# Reviewing a helical minibinder against a beta-lactamase hydrolase-like protein

The site posed a problem of mixed chemistry: a binder had to cover methionines and prolines while also accommodating charged side chains and the exposed backbone of a loop. Burying nonpolar surface generally pays, but burying a polar group is costly unless a new partner replaces the water it loses. The target was a beta-lactamase hydrolase-like protein phosphatase-like domain-containing protein from Pseudomonadota, possibly a single domain of it.

Target sequence: MDIRVITPEFSAAPQIEATDLPAIADAGYKTLICNRPDGEAPDQTGSDEMAAAAKAAGLTFHLVPFAGMISPETQAAFDAVMDSAEGPVLAYCRSGTRSTTIWALSMARSTESDALISAAAGGGYDLAPMKPMMDARRG

Starting minibinder, 77 residues: NPPFTRADLRAELRYIRRTLIRAVRRVIRQFRRAVRRARRAGKLTGAVFRNITDQALMAIHIDYQDYKYDRRKAYAQ

This is the structural model for those sequences.
Amino acid sequence: MDIRVITPEFSAAPQIEATDLPAIADAGYKTLICNRPDGEAPDQTGSDEMAAAAKAAGLTFHLVPFAGMISPETQAAFDAVMDSAEGPVLAYCRSGTRSTTIWALSMARSTESDALISAAAGGGYDLAPMKPMMDARRG
Amino acid sequence: NPPFTRADLRAELRYIRRTLIRAVRRVIRQFRRAVRRARRAGKLTGAVFRNITDQALMAIHIDYQDYKYDRRKAYAQ
Repeated sequence: MDIRVITPEFSAAPQIEATDLPAIADAGYKTLICNRPDGEAPDQTGSDEMAAAAKAAGLTFHLVPFAGMISPETQAAFDAVMDSAEGPVLAYCRSGTRSTTIWALSMARSTESDALISAAAGGGYDLAPMKPMMDARRG
Repeated sequence: NPPFTRADLRAELRYIRRTLIRAVRRVIRQFRRAVRRARRAGKLTGAVFRNITDQALMAIHIDYQDYKYDRRKAYAQ
């Protein structure tokens, strides 16, 4: 289990397993977001199994999957989750990069891009190339 | 470290084809769809086109990071 703390309210991770979820709940996370479409790898734990395990561990689970470009609909769905999420959020995908990217674009509505880039770097994710897209989110 | 073999080469080429190239093809399709959507809405300005292009390039960058992550894990075994 390789949790990358980005801010006190948001962390990202590579693919996690259903057996990790009790420890994730014990660490204080309240919301789990899956950004990874099912079937990207033959050994990938599917989102249905993760949703059931999250529920059993007392975590609220959201599935906002994407690969490649982030559609306006996907961004809106992620924004809605972040706007209503309880407690610290953990999001995961294949490497954590997709989760950190869509989080930064969501937060860029109200937070300066340099602060988001710095926070992501603390978790090991280089979002500097995304600065123009984050700036565009503010207007 | 032992030298790589022909089997290692074939496995890496298969992995590149199944992951990175497939991912790039997906981004190209998404890019075309995004441009078409903007054109149909009457919103396809130069600035909008550059933004869609930037989104596609960043998506390819993200897909490359996933590829690198998987390669590092595969060779750590």

All structures and changes in binding described here came from a computer model's assessment of predicted interfaces, and none was measured.

The binder's second helix made most of the starting contacts. Its M58 and I62 lay against a patch around target M130, A59 faced the target loop at G68 and M69, and D66 and D70 paired with target R98 and R94, respectively. From the first helix, Q30 hydrogen-bonded to the same loop's backbone. Each design was made from, and compared with, the best one so far, called the parent.

## F31K

With F31K, predicted binding was essentially unchanged. The phenylalanine in the first helix only grazed target M69, as did the lysine, which suggests that the position contributed little. The change was not kept.

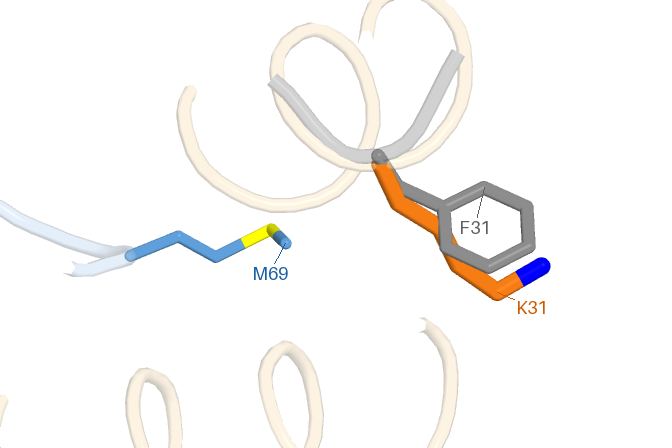
F31K beside target M69, with the old side chain in gray, the new one in orange and the target in blue. The close-ups each come from a single predicted structure, whose polar contacts are dashed; the description keeps to bonds found in a majority of the models.

## Y69H

The calculation was also neutral on Y69H. Both rings rested on target P14 and S95 from the second helix. Histidine added a hydrogen bond to the backbone of target R94 without evident benefit, and the tyrosine stayed.

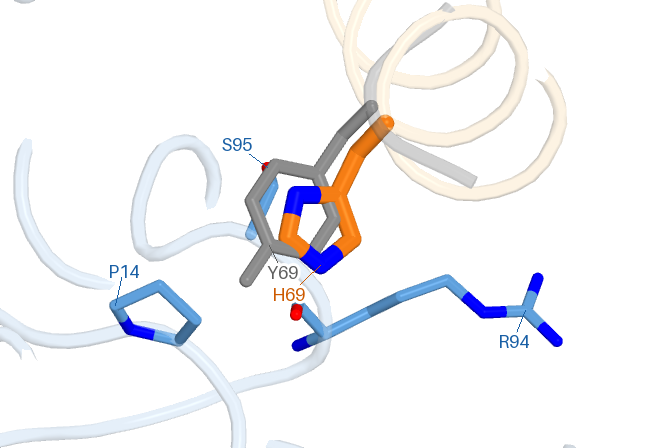
Y69H with target P14, R94 and S95.

## A59Y

A59Y was strongly disfavored by the calculation. Alanine sat against target G68 and M69, and tyrosine extended those contacts to target I70, M130 and M133. The added contacts do not explain the loss, though a large ring may have crowded a spot where the helix ran close to the loop. Alanine was retained.

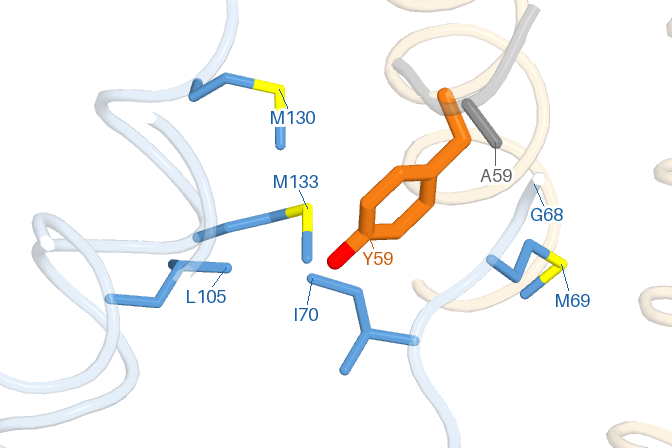
A59Y among target G68, M69, I70, M130 and M133.

## R26E, Q30M, M58F and Q65M

Predicted binding was much weaker with R26E, Q30M, M58F and Q65M, and the set was dropped. Binder position 26 lost its contact with target A67, and M30 could not make glutamine's hydrogen bonds to the backbone of target A67 and M69. F58 reached target T101, but binder I62 lost its packing against target R98 and M130, and M65 only brushed target T97. Lost hydrogen bonds and disturbed packing are both plausible causes that this design could not separate.

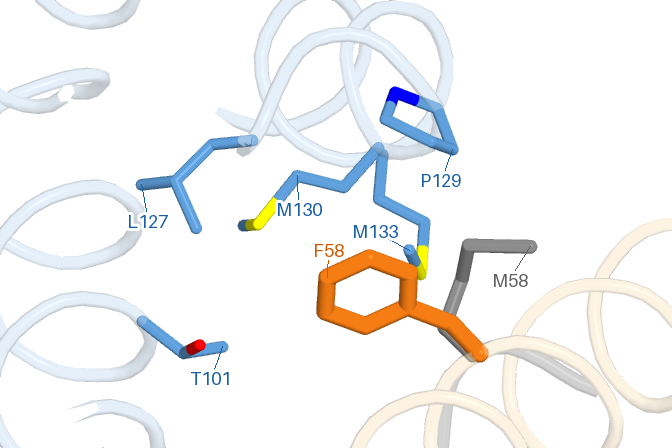
M58F with target T101, P129, M130 and M133.

## A56G, A59I, D66F and D70S

Together, A56G, A59I, D66F and D70S were expected to hurt badly and were discarded. The binder could not be placed reliably, so its new contacts are unknown. The changes removed the carboxylates that had paired with target R94 and R98, added bulk facing the target loop, and put a flexible glycine in the second helix. Any of these could have contributed.

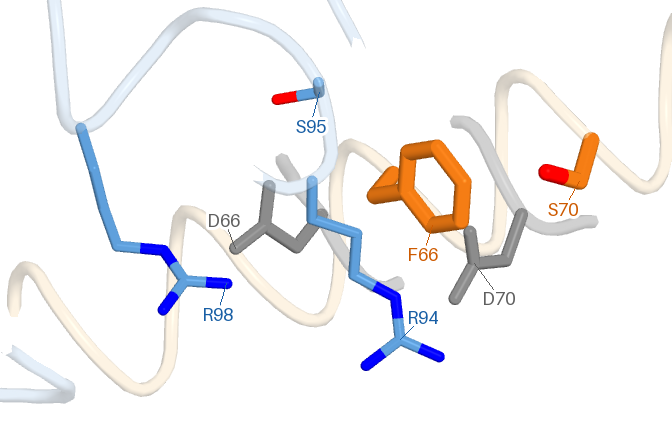
D66F and D70S, laid onto the parent's pose, near target R94, S95 and R98.

## R37H, Q55E, A56V and A59W

Combining R37H, Q55E, A56V and A59W greatly reduced predicted binding, so the parent stood. H37 gave up arginine's salt bridge to target E73. E55 touched target M69 and M133, V56 found no stable partner, and W59 kept only target G68. The first helix also lost contacts with target A67 and M69, including Q30's bond to the A67 backbone. This again fits crowding at binder position 59, although the tryptophan was not tested alone.

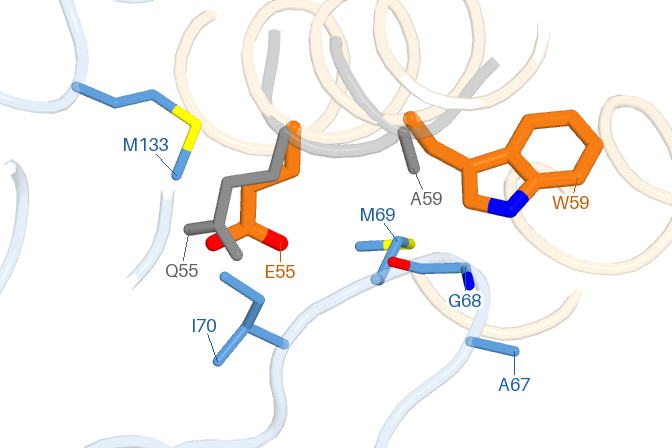
A59W and Q55E with target A67, G68, M69, I70 and M133.

## Y69F

Y69F left predicted binding about where it was and was not adopted. Phenylalanine preserved the packing against target P14 and S95, so the tyrosine hydroxyl appeared dispensable.

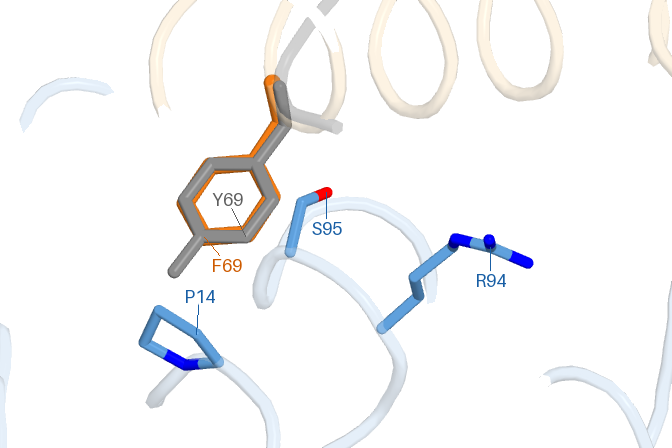
Y69F beside target P14, R94 and S95.

## M58L

M58L was neither favored nor disfavored by the calculation. Leucine stayed on target M130 and M133 and traded target P129 for T101, while binder I62 lost touch with target M130. The patch seemed to accept either aliphatic side chain, and methionine remained.

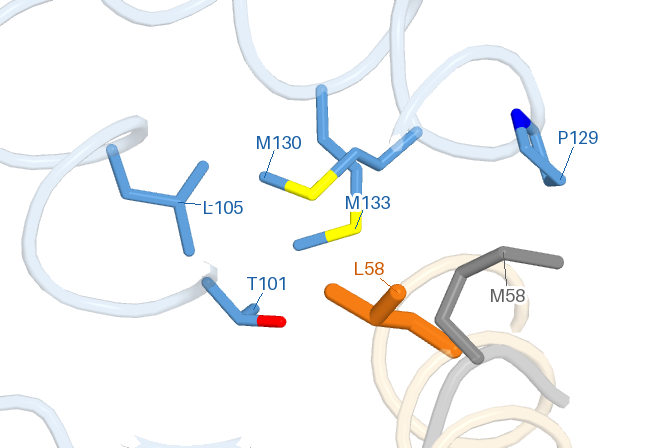
M58L among target T101, L105, P129, M130 and M133.

## D63Y

Predicted binding improved with D63Y, and this design became the parent. The aspartate in the second helix had scarcely reached target G68, whereas tyrosine lay against it and hydrogen-bonded to its backbone. Glycine leaves the main chain accessible, which probably suited a flat ring with a polar tip.

Nearby contacts shifted as well. Binder Q55 gained packing with target M69 and a hydrogen bond to the backbone of target I70, while binder R26, V27 and Q30 gave up some packing on that loop.

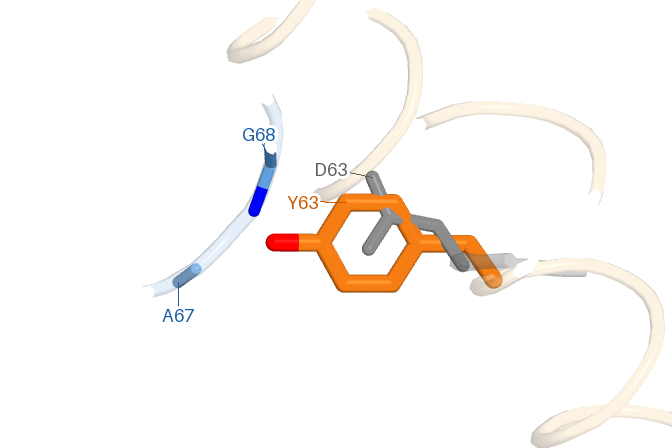
D63Y next to target A67 and G68.

## D54L

D54L weakened predicted binding and was rejected. In the second helix, leucine kept aspartate's contact with target M133 and added target P132. The first helix regained its loop packing, but binder Q55 lost its new contacts and M58 came away from target T101. Those losses may have outweighed the extra nonpolar contact.

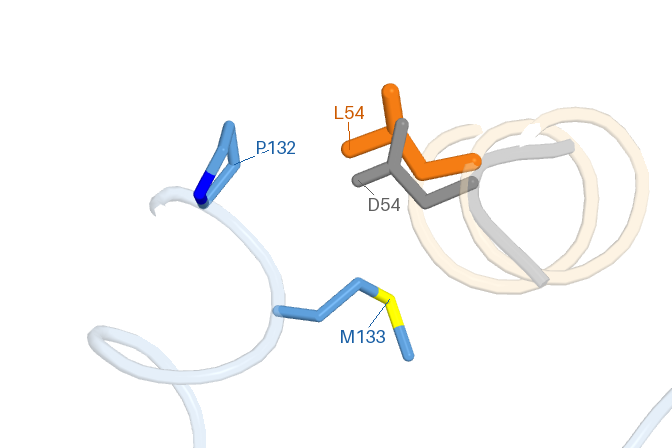
D54L with target P132 and M133.

## D66P

The calculation heavily disfavored D66P, and it was not kept. Aspartate had lain against target R94, hydrogen-bonded to S95 and formed a salt bridge with R98. Proline offered only packing against target S95 and T97, and binder Q55 and H61 lost contacts too. Because proline also tends to disrupt helices, the penalty cannot be assigned to the missing charge alone.

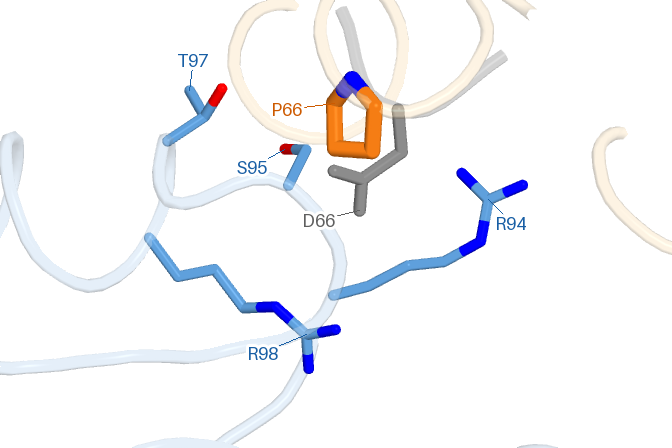
D66P among target R94, S95, T97 and R98.

## F31Y, H61F, D66N and D70Y

Predicted binding fell sharply with F31Y, H61F, D66N and D70Y, and none was carried forward. No trustworthy arrangement of the complex emerged. In the parent, H61 had hydrogen-bonded to the backbone of target D126, which a phenylalanine side chain cannot do, and D66 and D70 had paired with the target arginines. As before, removing both acids coincided with an uncertain placement, hinting that they helped locate the binder.

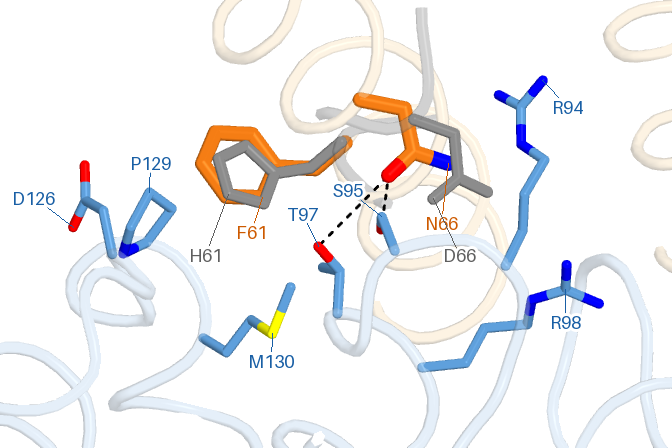
H61F and D66N with target R94, S95, R98, D126, P129 and M130.

## D54L, Q55M, Y63W and Y69M

The design with D54L, Q55M, Y63W and Y69M had weaker predicted binding and was set aside. M55 lacked glutamine's bond to the backbone of target I70, W63 lost hold of target G68, and the binder's new M69 touched target S95 but not P14. L54 again reached target P132, and the first helix recovered contacts, including R37's salt bridge to target E73. Since D54L had been disfavored alone, the cost of the other changes was unclear.

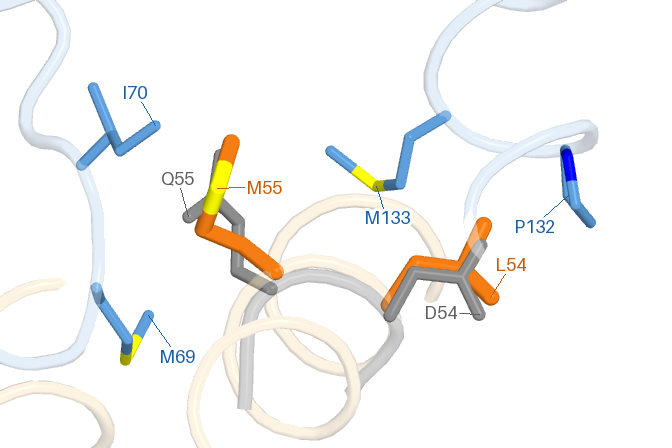
Q55M and D54L with target M69, I70, P132 and M133.

## H61N

H61N was expected to hurt, so the parent was retained. Histidine had rested on target P129 and M130 while bonding to the backbone of target D126. Asparagine kept only the P129 contact, and binder Q55 lost its bond to target I70. The smaller side chain apparently could not span both the polar and nonpolar partners.

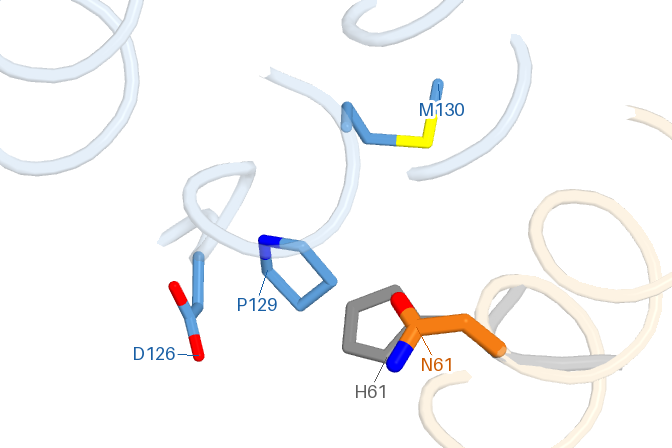
H61N near target D126, P129 and M130.

## A23E, R26D, Q55Y and H61Y

With A23E, R26D, Q55Y and H61Y, predicted binding was stronger, and all four passed into the new parent. In the first helix, E23 formed a salt bridge with target R94 where alanine had made no lasting contact. D26, like the arginine it replaced, had no steady partner.

Y55 lay against target I70 and M133, giving up glutamine's hydrogen bond and its contact with target M69. Y61 preserved histidine's contacts and added a hydrogen bond to the side chain of target D126. Binder A56 and M58 also gained packing with target M69 and L105, respectively. Both charge pairing and aromatic packing plausibly helped, but no change was isolated.

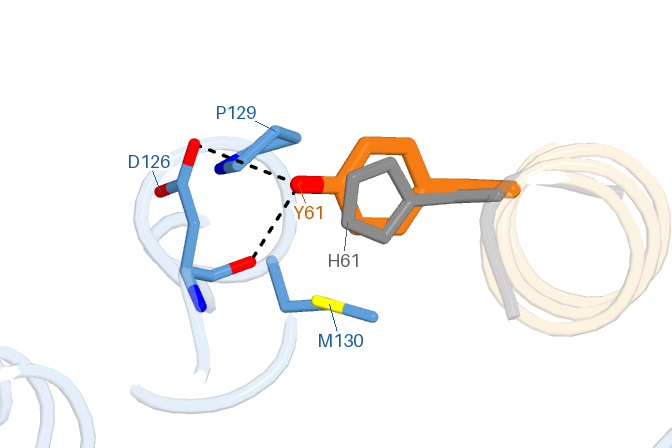
H61Y with target D126, P129 and M130.

## F31Y

On its own, F31Y made no appreciable difference to predicted binding and was left out. Tyrosine merely skimmed target M69, as phenylalanine and lysine had, consistent with a position at the edge of the interface.

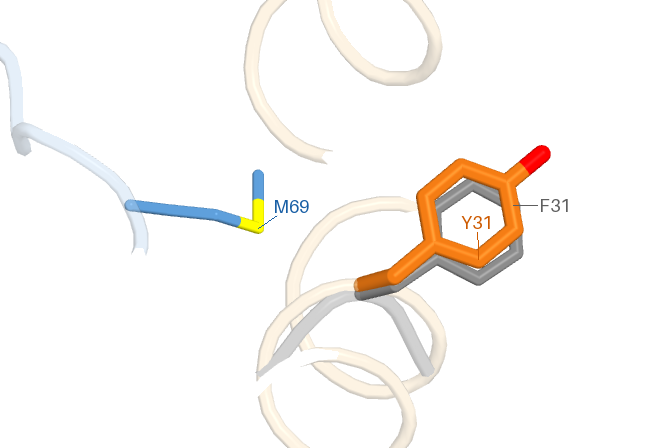
F31Y beside target M69.

## I62K

I62K made predicted binding far weaker, and isoleucine stayed. Lysine still touched target T97, R98 and T101 and even hydrogen-bonded to the backbone of target G68, but it lost target M130. The likely cost was placing a positive charge in a partly nonpolar site beside an arginine.

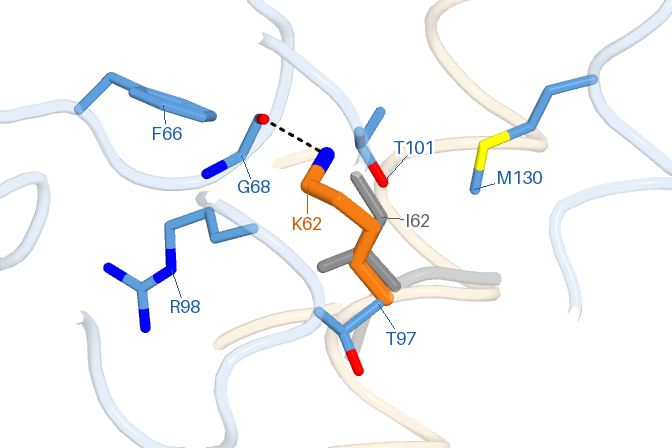
I62K among target G68, T97, R98, T101 and M130.

## F31Y, Y55E, A59L and D66G

The combination of F31Y, Y55E, A59L and D66G was strongly disfavored by the calculation and was not adopted. G66 made a backbone hydrogen bond to target R94 but lost aspartate's interactions with target S95 and R98. E55 only grazed target M69 and M133, and Y31 had no stable contact. L59 stayed against the loop, yet binder Q30 lost its bond to target A67, and D54 and A56 lost their packing. F31Y had been neutral alone, so suspicion fell on the other three changes.

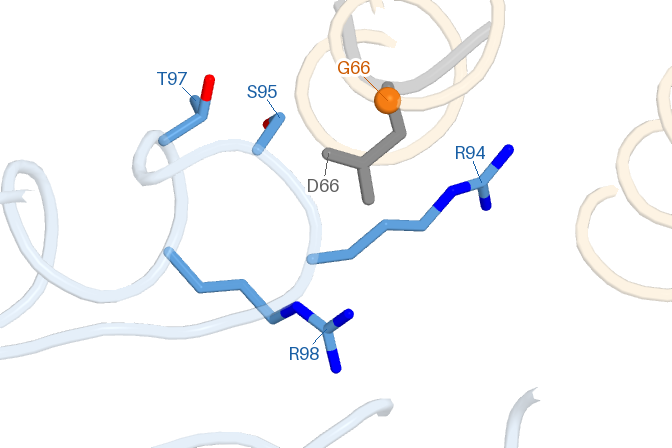
D66G with target R94, S95, T97 and R98.

## A23E, R26D, Q55Y, H61Y and D63Y together

The best design carried D63Y plus the later group of A23E, R26D, Q55Y and H61Y. Its predicted binding was far stronger than that of the starting design, and its interface was modelled with confidence.

Final sequence: NPPFTRADLRAELRYIRRTLIREVRDVIRQFRRAVRRARRAGKLTGAVFRNITDYALMAIYIYYQDYKYDRRKAYAQ

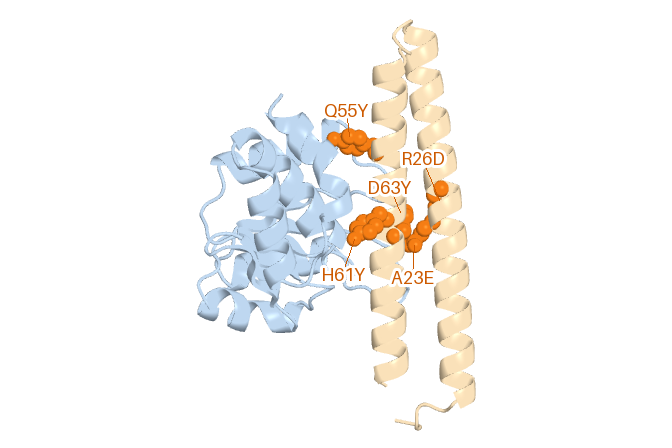
The final complex, with the target in pale blue, the binder in pale orange and the side chains that differ from the start as orange spheres.

## What this target wants from a binder

The predictions favored a nonpolar center on the second helix, with isoleucine at binder position 62 and methionine or leucine at 58 covering the region around target T101 and M130. Beside it they favored acids facing the target arginines: D66 for R98, and D70 and E23 for R94. The evidence for the latter two came only from grouped changes.

Around that center, the favored design used tyrosines. Binder Y63, which combined packing with a hydrogen bond at target G68, was the only change shown to improve predicted binding alone. Y61 against target D126, P129 and M130, and Y55 against target I70 and M133, were supported as part of a group. Binder Q30 supplied hydrogen bonds to the target loop's backbone, while positions 31 and 69 tolerated each single change tried.

The predictions argued against a positive charge at binder position 62, asparagine at 61, leucine at 54 and loss of the aspartate at 66. They also favored keeping position 59 small: every design that enlarged it fared far worse, even when the new side chain touched more of the target.